# Shaping a nanobody against an actinomycete carrier domain

The surface this nanobody covers on its target, a carrier domain-containing protein from Actinomycetes, combines hydrophobic helix faces with an acidic edge. In the starting design, the binder's CDR2 lies along that edge, while CDR3 rests against the helices.

Target sequence: MDHVCDDPQGEHSVTTSERPPGPAPLAPPDEERVLAEIAALIVEVLGDYAPDPAEIRPETLFGDDLELESIDLVMLSGRLQERYGEQVNFAEFVASLEIDEVIELSVGRLVDHVLHSLGAAPEAGATPWS

Starting nanobody: QVQLVESGGGLVQAGGSLRLSCAASGFTLSSYEMAWFRRAPGKEREFVAAISARRGTQFYTDSVKGRFTISRDHAKNTVSLQMNSLRPEDTAVYYCAASDNLLAFLEGYDYWGQGTRVTVSA

Predicted complex (target, then binder):
């Protein structure tokens, strides 16, 4: 909250607590940035069959819309770990879902998982969409 | 009636090459995710390589990347594993596996061959 720019830890002379004042507009959501990064990784995995990355939205389904196969999901998981570090474990996340939840898994659910894994302390509350 | 049969195993010296083949009968491999697993003496069966059903996306365990290549021949209804730069630790029985389950990597493979032995001597 304290600091947001293209390198989002910028402007963080401010903390934890609000410095209390009707400060600047909300920072660009990390959701938008993470969505764009995930879309780029999906395009890398799909190669010539990828949609335009701008067409990948939170509602986009890995199965019905992107037609990813089991191997593609594993490859995407590896790319996510390379990009975000070991705290992002997409394979473990998918393993925790029921099979029909996996079939209907949306890109937005992955964005939420990444944001939770990177930004939330264990005691922090869930993001609004989780 | 559904069968997978591996072939191409044998004895080879370290640094050498072998090509394993897996032929299917009773079904067409074109709609199946295919994989190779191996079981070394005294160890559990472990994943080696997989190829996706439609796009031919390939995935390998780290220890074989750059040395092994999985490929599919739709006309012959086979999948192959080209193994180059073989090491003694590649010694194992190699198994072909198939599944039409979209989640095969997460749920496991439905069909398995009997295996073909590869021995790599020092």
């Amino acid at each position: 909250m304290d600091h947001v720019c293209d390198d989002p830890q910028g402007e963080h002379s401010v903390t934890t607590s609000e410095r209390p004042p009707g400060p600047a507009p909300l920072a660009p959501p990390d959701e938008e940035r993470v969505l764009a990064e995930i879309a780029a990784l999906i395009v890398e995995v799909l190669g010539d069959y990828a949609p335009d990355p701008a067409e990948i939205r939170p509602e986009t389904l890995f199965g019905d819309d992107l037609e990813l196969e089991s191997i593609d999901l594993v490859m995407l998981s590896g790319r996510l770990q390379e990009r975000y570090g070991e705290q992002v474990n997409f394979a473990e996340f998918v393993a925790s879902l029921e099979i029909d939840e996996v079939i209907e898994l949306s890109v937005g659910r992955l964005v939420d998982h990444v944001l939770h894994s990177l930004g939330a302390a264990p005691e922090a509350g869930a993001t609004p969409w989780s | 009636q559904v069968q997978l049969v591996e072939s191409g195993g044998g004895l080879v010296q370290a640094g050498g090459s072998l090509r394993l083949s897996c032929a299917a009968s009773g079904f067409t491999l074109s709609s199946y995710e295919m994989a190779w697993f191996r079981r070394a003496p005294g160890k559990e069966r472990e994943f080696v390589a997989a190829i996706s059903a439609r796009r031919g996306t390939q995935f390998y365990t780290d220890s074989v990347k750059g040395r092994f290549t999985i490929s599919r021949d739709h006309a012959k209804n086979t999948v192959s594993l080209q193994m180059n730069s073989l090491r003694p630790e590649d010694t194992a029985v190699y198994y072909c596996a198939a599944s039409d389950n979209l989640l095969a990597f997460l749920e496991g493979y439905d069909y398995w061959g009997q295996g073909t032995r590869v021995t790599v001597s020092a």

None of these nanobodies has been made or assayed, so every structure and outcome is a prediction. Each mutant is built from, and compared with, the best design so far, called the incumbent. Numbering is sequential along each chain, and residues belong to the binder unless labelled as the target's.

## CDR3 and its neighbouring loops

The first mutant combines R54N and F105Y. R54 forms a salt bridge with target E69, while F105 lies against target I71 and V74. The modelled interface deteriorates, and no reliable binding pose emerges. Losing the charge pair or pushing a hydroxyl into a nonpolar patch could each be responsible.

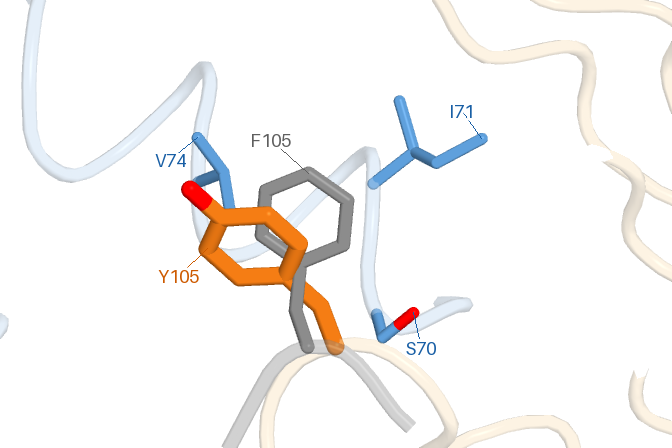
F105Y beside target S70, I71 and V74, with the old side chain in gray, the new one in orange and target residues in blue. Each close-up shows one of several predicted models, with close polar atoms joined by dashes; the text follows the consensus of the predictions, so the two can differ.

Next come L102W and A104Q. L102 makes a backbone hydrogen bond with target S70, which A104 only grazes. Again the modelled interface deteriorates, leaving the binder's placement uncertain. Both side chains grow, so crowding is a plausible cause.

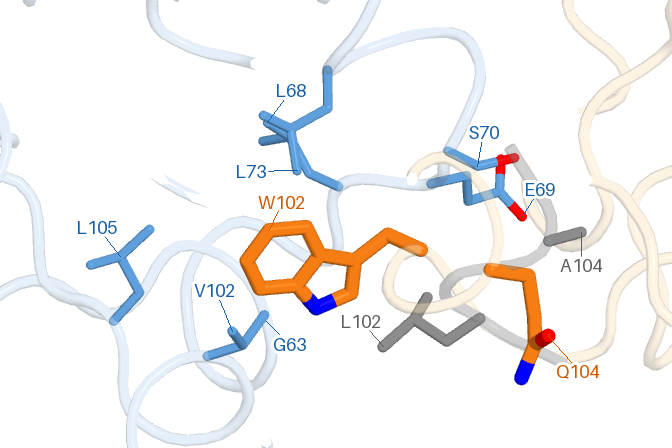
L102W and A104Q near target L68, E69, S70, L73 and V102.

L106F and E107Q replace a leucine that touches target V94 and a glutamate with no lasting contact. The modelled interface improves, and this mutant becomes the incumbent. F106 spreads over target L73, V74, A91, V94 and A95, while Q107 hydrogen-bonds to the backbone of target A95 and L97. Either may help, since the ring covers more hydrophobic surface and the amide can donate hydrogen bonds that a carboxylate cannot.

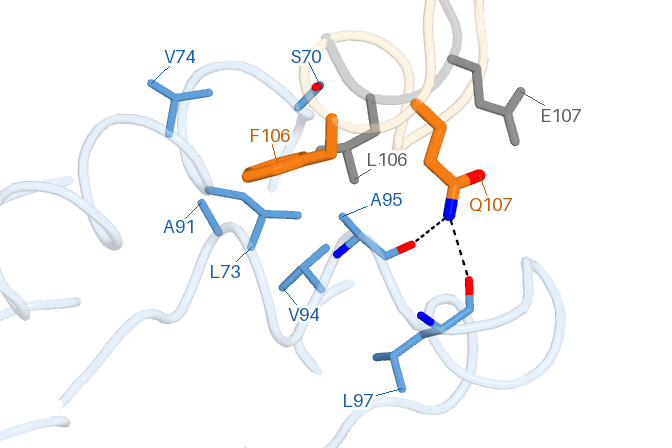
L106F and E107Q with target L73, V74, A91, V94, A95 and L97.

E33A is paired with F105L. E33, in CDR1, touches target I71 and hydrogen-bonds to its backbone, despite the like charge of target E69 nearby. F105 contacts target V74 and bonds through its backbone to target S70. The modelled interface deteriorates sharply, and without a dependable pose this mutant alone cannot show which mutation is to blame.

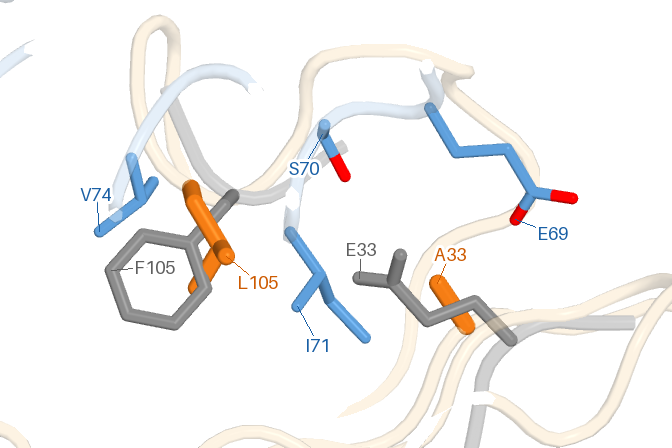
F105L and E33A around target E69, S70, I71 and V74.

F105L is then made alone, replacing the same ring against target V74. The modelled interface improves greatly, and the mutation is kept. L105 preserves the backbone bond and nestles against target S70, I71 and V74. L102 gains target F62 but loses its bond to target S70, and F106 exchanges target A95 for target F90. The smaller side chain probably lets CDR3 settle more snugly. The comparison also singles out E33A as the harmful part of the preceding pair.

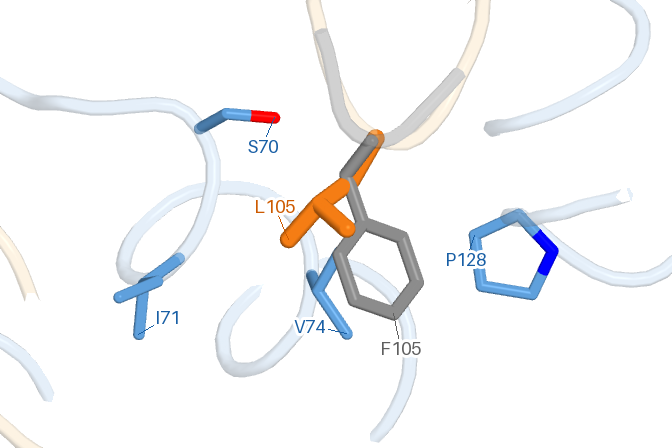
F105L beside target S70, I71 and V74.

A104G removes the methyl group from a residue whose backbone now bonds to target S70. A steep deterioration of the modelled interface follows. G104 loses that bond, E33 shifts its hydrogen bonding from target I71 to target S70, and L102 leaves target F62. Glycine has the same backbone bonding groups as alanine, so its extra flexibility may be what unsettles the loop.

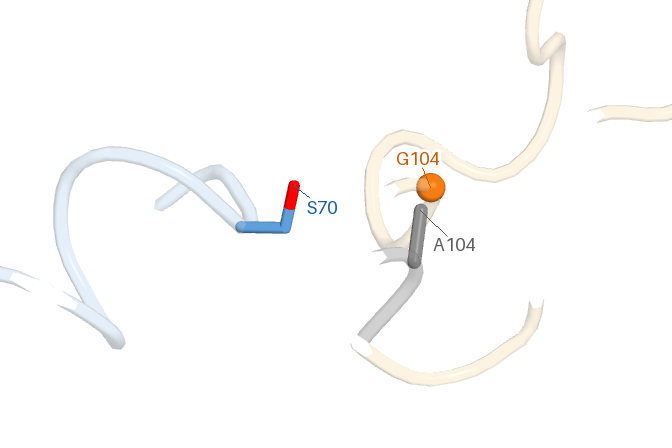
A104G next to target S70.

A104T and Q107W alter that same alanine at target S70, along with the glutamine now bonded to the backbone of target V94 and L97. The modelled interface deteriorates severely, and no convincing pose is found. Tryptophan lacks glutamine's amide and branched threonine may strain the loop, but their effects cannot be separated.

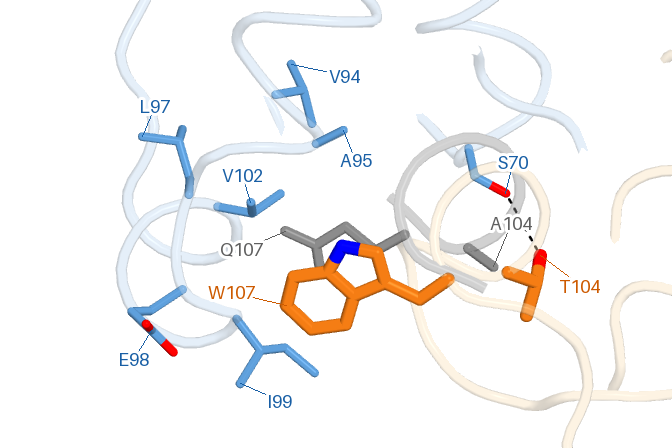
Q107W and A104T with target S70, V94, A95 and L97.

## The margins of the interface

L29F in CDR1 and D100N in CDR3 change residues that make no sustained contact with the target. The modelled interface improves, so both pass into the incumbent. Neither new residue gains a steady contact, and R54 loses a bond to the backbone of target E67, so the contacts do not explain the gain. Better loop support or less negative charge near an acidic target are possibilities.

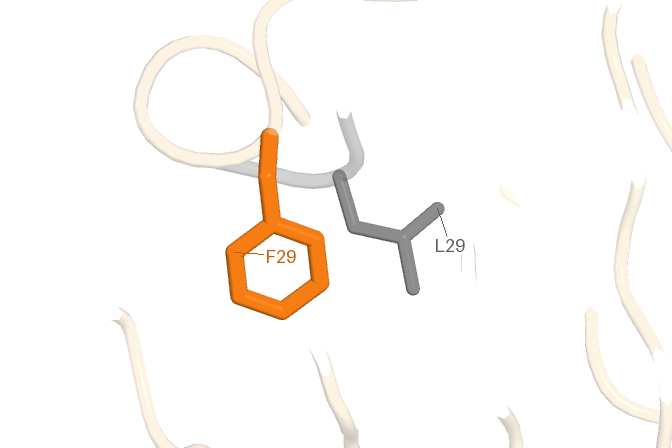
L29F, with no target residue close enough to be drawn.

N101D puts an acid in place of an amide that skims target S70 and V102. Here the modelled interface deteriorates, although D101 still brushes target S70 and Q107 gains a bond to the backbone of target A95. Since the shape hardly changes, the added negative charge is the likely cost.

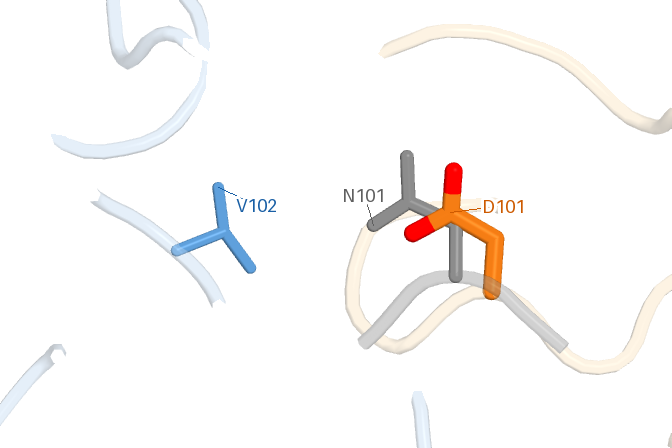
N101D near target V102.

Q58T shortens a CDR2 residue in glancing contact with target M75. The modelled interface is essentially unchanged, and the incumbent stays. T58 keeps the faint contact while F59 loses its packing against target M75, suggesting some tolerance at this edge.

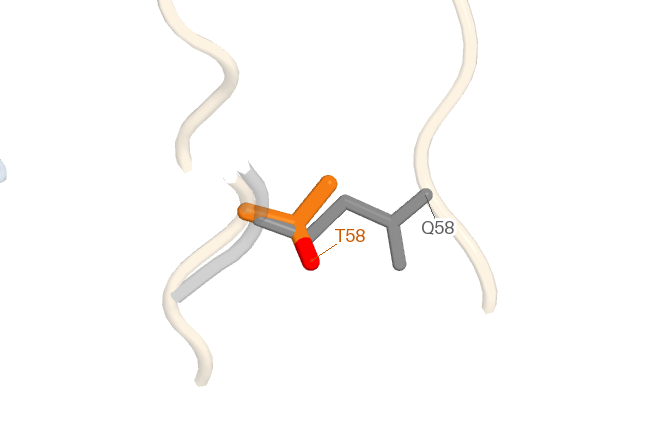
Q58T, with no target residue near enough to appear.

## The hydrophobic face and its acidic border

L102N comes with Q107M. L102 now sits among target F62, L68, E69, L73 and V102, and Q107 bonds to the backbone of target V94 and L97. The modelled interface deteriorates markedly, with no trustworthy pose. Both mutations look mismatched: one brings a polar amide to a mostly oily site, and the other removes an amide from its hydrogen-bonding partners.

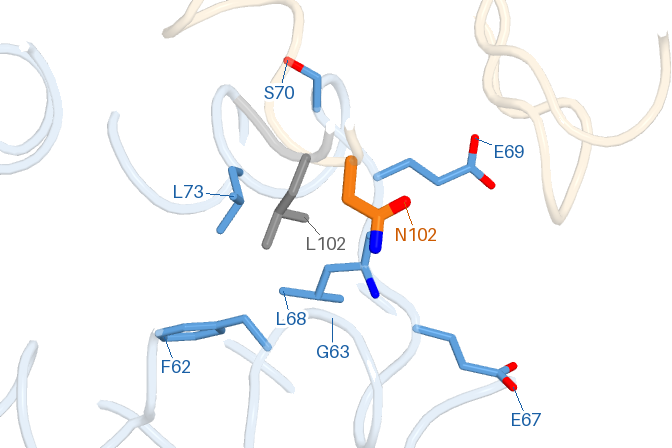
L102N laid onto the incumbent's pose, among target F62, L68, E69 and L73.

R55Y and F106L act on different loops. R55 touches target Y49, bonds to the backbone of target E67 and forms a salt bridge with target D72, while F106 covers target L73, V74, S77, F90, A91 and V94. The result is a large deterioration of the modelled interface. Y55 retains only target Y49, and L106 reaches only target V74, A91 and V94. Lost charge pairing and thinner packing may both contribute.

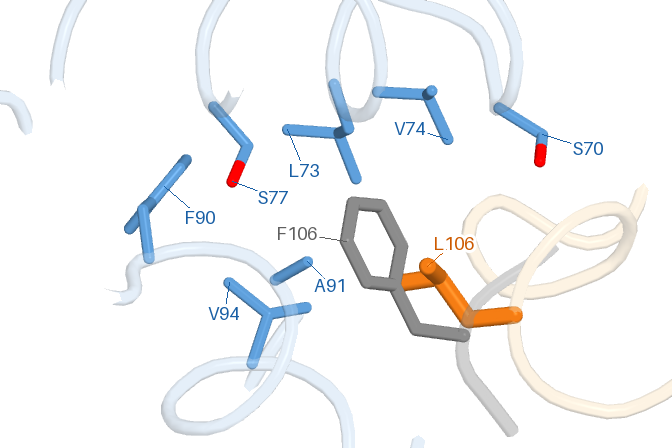
F106L against target L73, V74, S77, F90, A91 and V94.

E33I and T57A make two polar positions nonpolar. E33 hydrogen-bonds to the backbone of target S70 and I71, whereas T57 only brushes target I71 and M75. The modelled interface deteriorates greatly, and the binder cannot be placed reliably. An isoleucine side chain cannot accept hydrogen bonds, which fits the harm from E33A, although T57A may add to it.

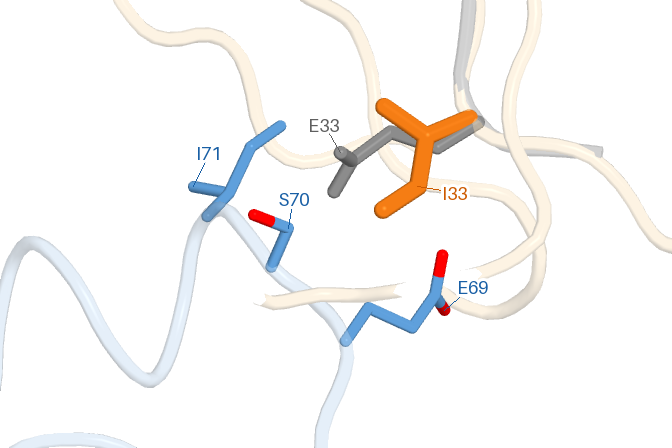
E33I laid onto the incumbent's pose, beside target E69, S70 and I71.

S99D and L102I change a serine with no steady contact and the leucine lodged near target F62 and L73. The modelled interface deteriorates. I102 keeps target F62, L73 and V102 and adds target G63, but loses target L68 and E69. R55 also loses its bond to target E67, and D99 finds no partner. Altered branching may spoil the fit, or the extra acid may be unfavorable.

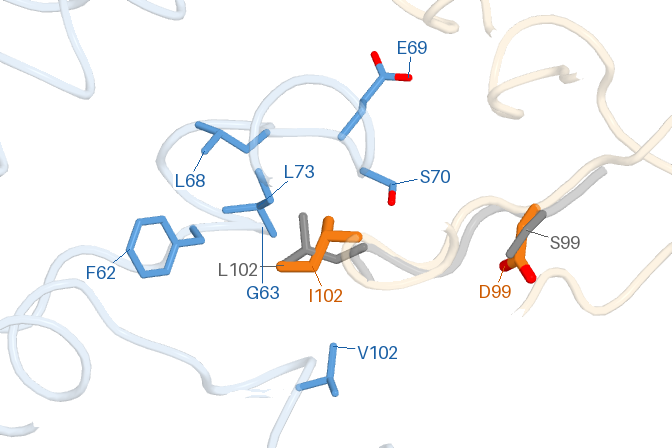
L102I and S99D with target F62, G63, L68, E69, L73 and V102.

E33K reverses the charge of the residue bonded to target S70 and I71, while I51G removes a side chain from a position that scarcely meets target I71. The modelled interface deteriorates sharply and yields no credible pose. Lysine might seem suited to nearby target E69, but it cannot replace glutamate as a hydrogen-bond acceptor. The glycine may also loosen the base of CDR2.

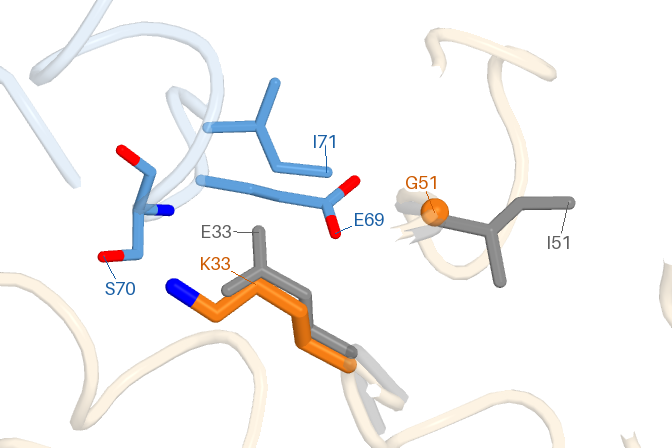
E33K and I51G laid onto the incumbent's pose, near target E69, S70 and I71.

A50P and L103D replace an alanine touching target I71 and a leucine touching target V94 and V102. The modelled interface deteriorates heavily. P50 keeps its contact, but D103 loses target V94, and F106 slips from target S77 and F90. A charge against nonpolar valines is probably costly, though proline could also distort the backbone.

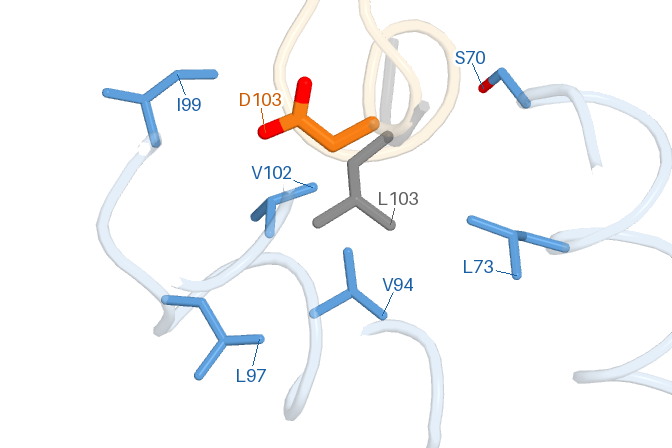
L103D among target L73, V94, L97, I99 and V102.

## The whole interface

The highest-ranked design carries L29F, D100N, F105L, L106F and E107Q, and its confidently modelled interface is greatly improved over the start.

Final nanobody: QVQLVESGGGLVQAGGSLRLSCAASGFTFSSYEMAWFRRAPGKEREFVAAISARRGTQFYTDSVKGRFTISRDHAKNTVSLQMNSLRPEDTAVYYCAASNNLLALFQGYDYWGQGTRVTVSA

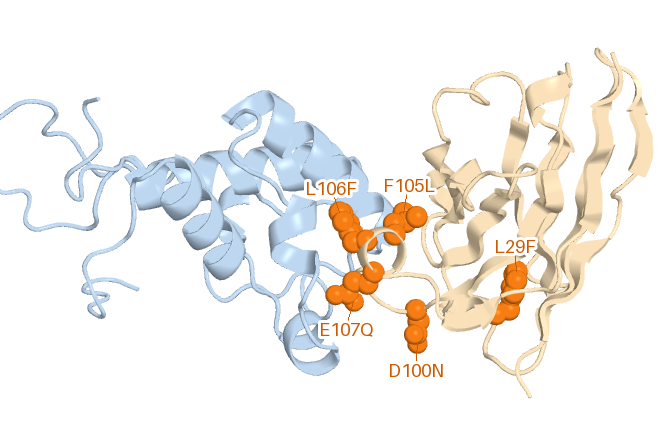
The final complex, with the target in pale blue, the binder in pale orange and side chains that differ from the start as orange spheres.

The predictions favor a hydrophobic CDR3 fitted closely to the target's helices: leucines at 102, 103 and 105, and phenylalanine at 106. Size has to match the site, since leucine outperforms phenylalanine at 105 even though the ring next door makes broad contacts.

Around this core they favor specific polar partners. E33 and the backbones of A104 and L105 hold the region of target S70 and I71, Q107 offers an amide to the target's backbone, and R55 pairs with target D72. Several of these preferences rest on paired mutations, so they are less certain than those at 33, 104 and 105.

The predictions argue against glycine at 104, polar replacements in the hydrophobic core and added acids in CDR3. That caution about acids does not extend to position 33, where they favor keeping glutamate, probably because its hydrogen bonds outweigh the nearby like charge.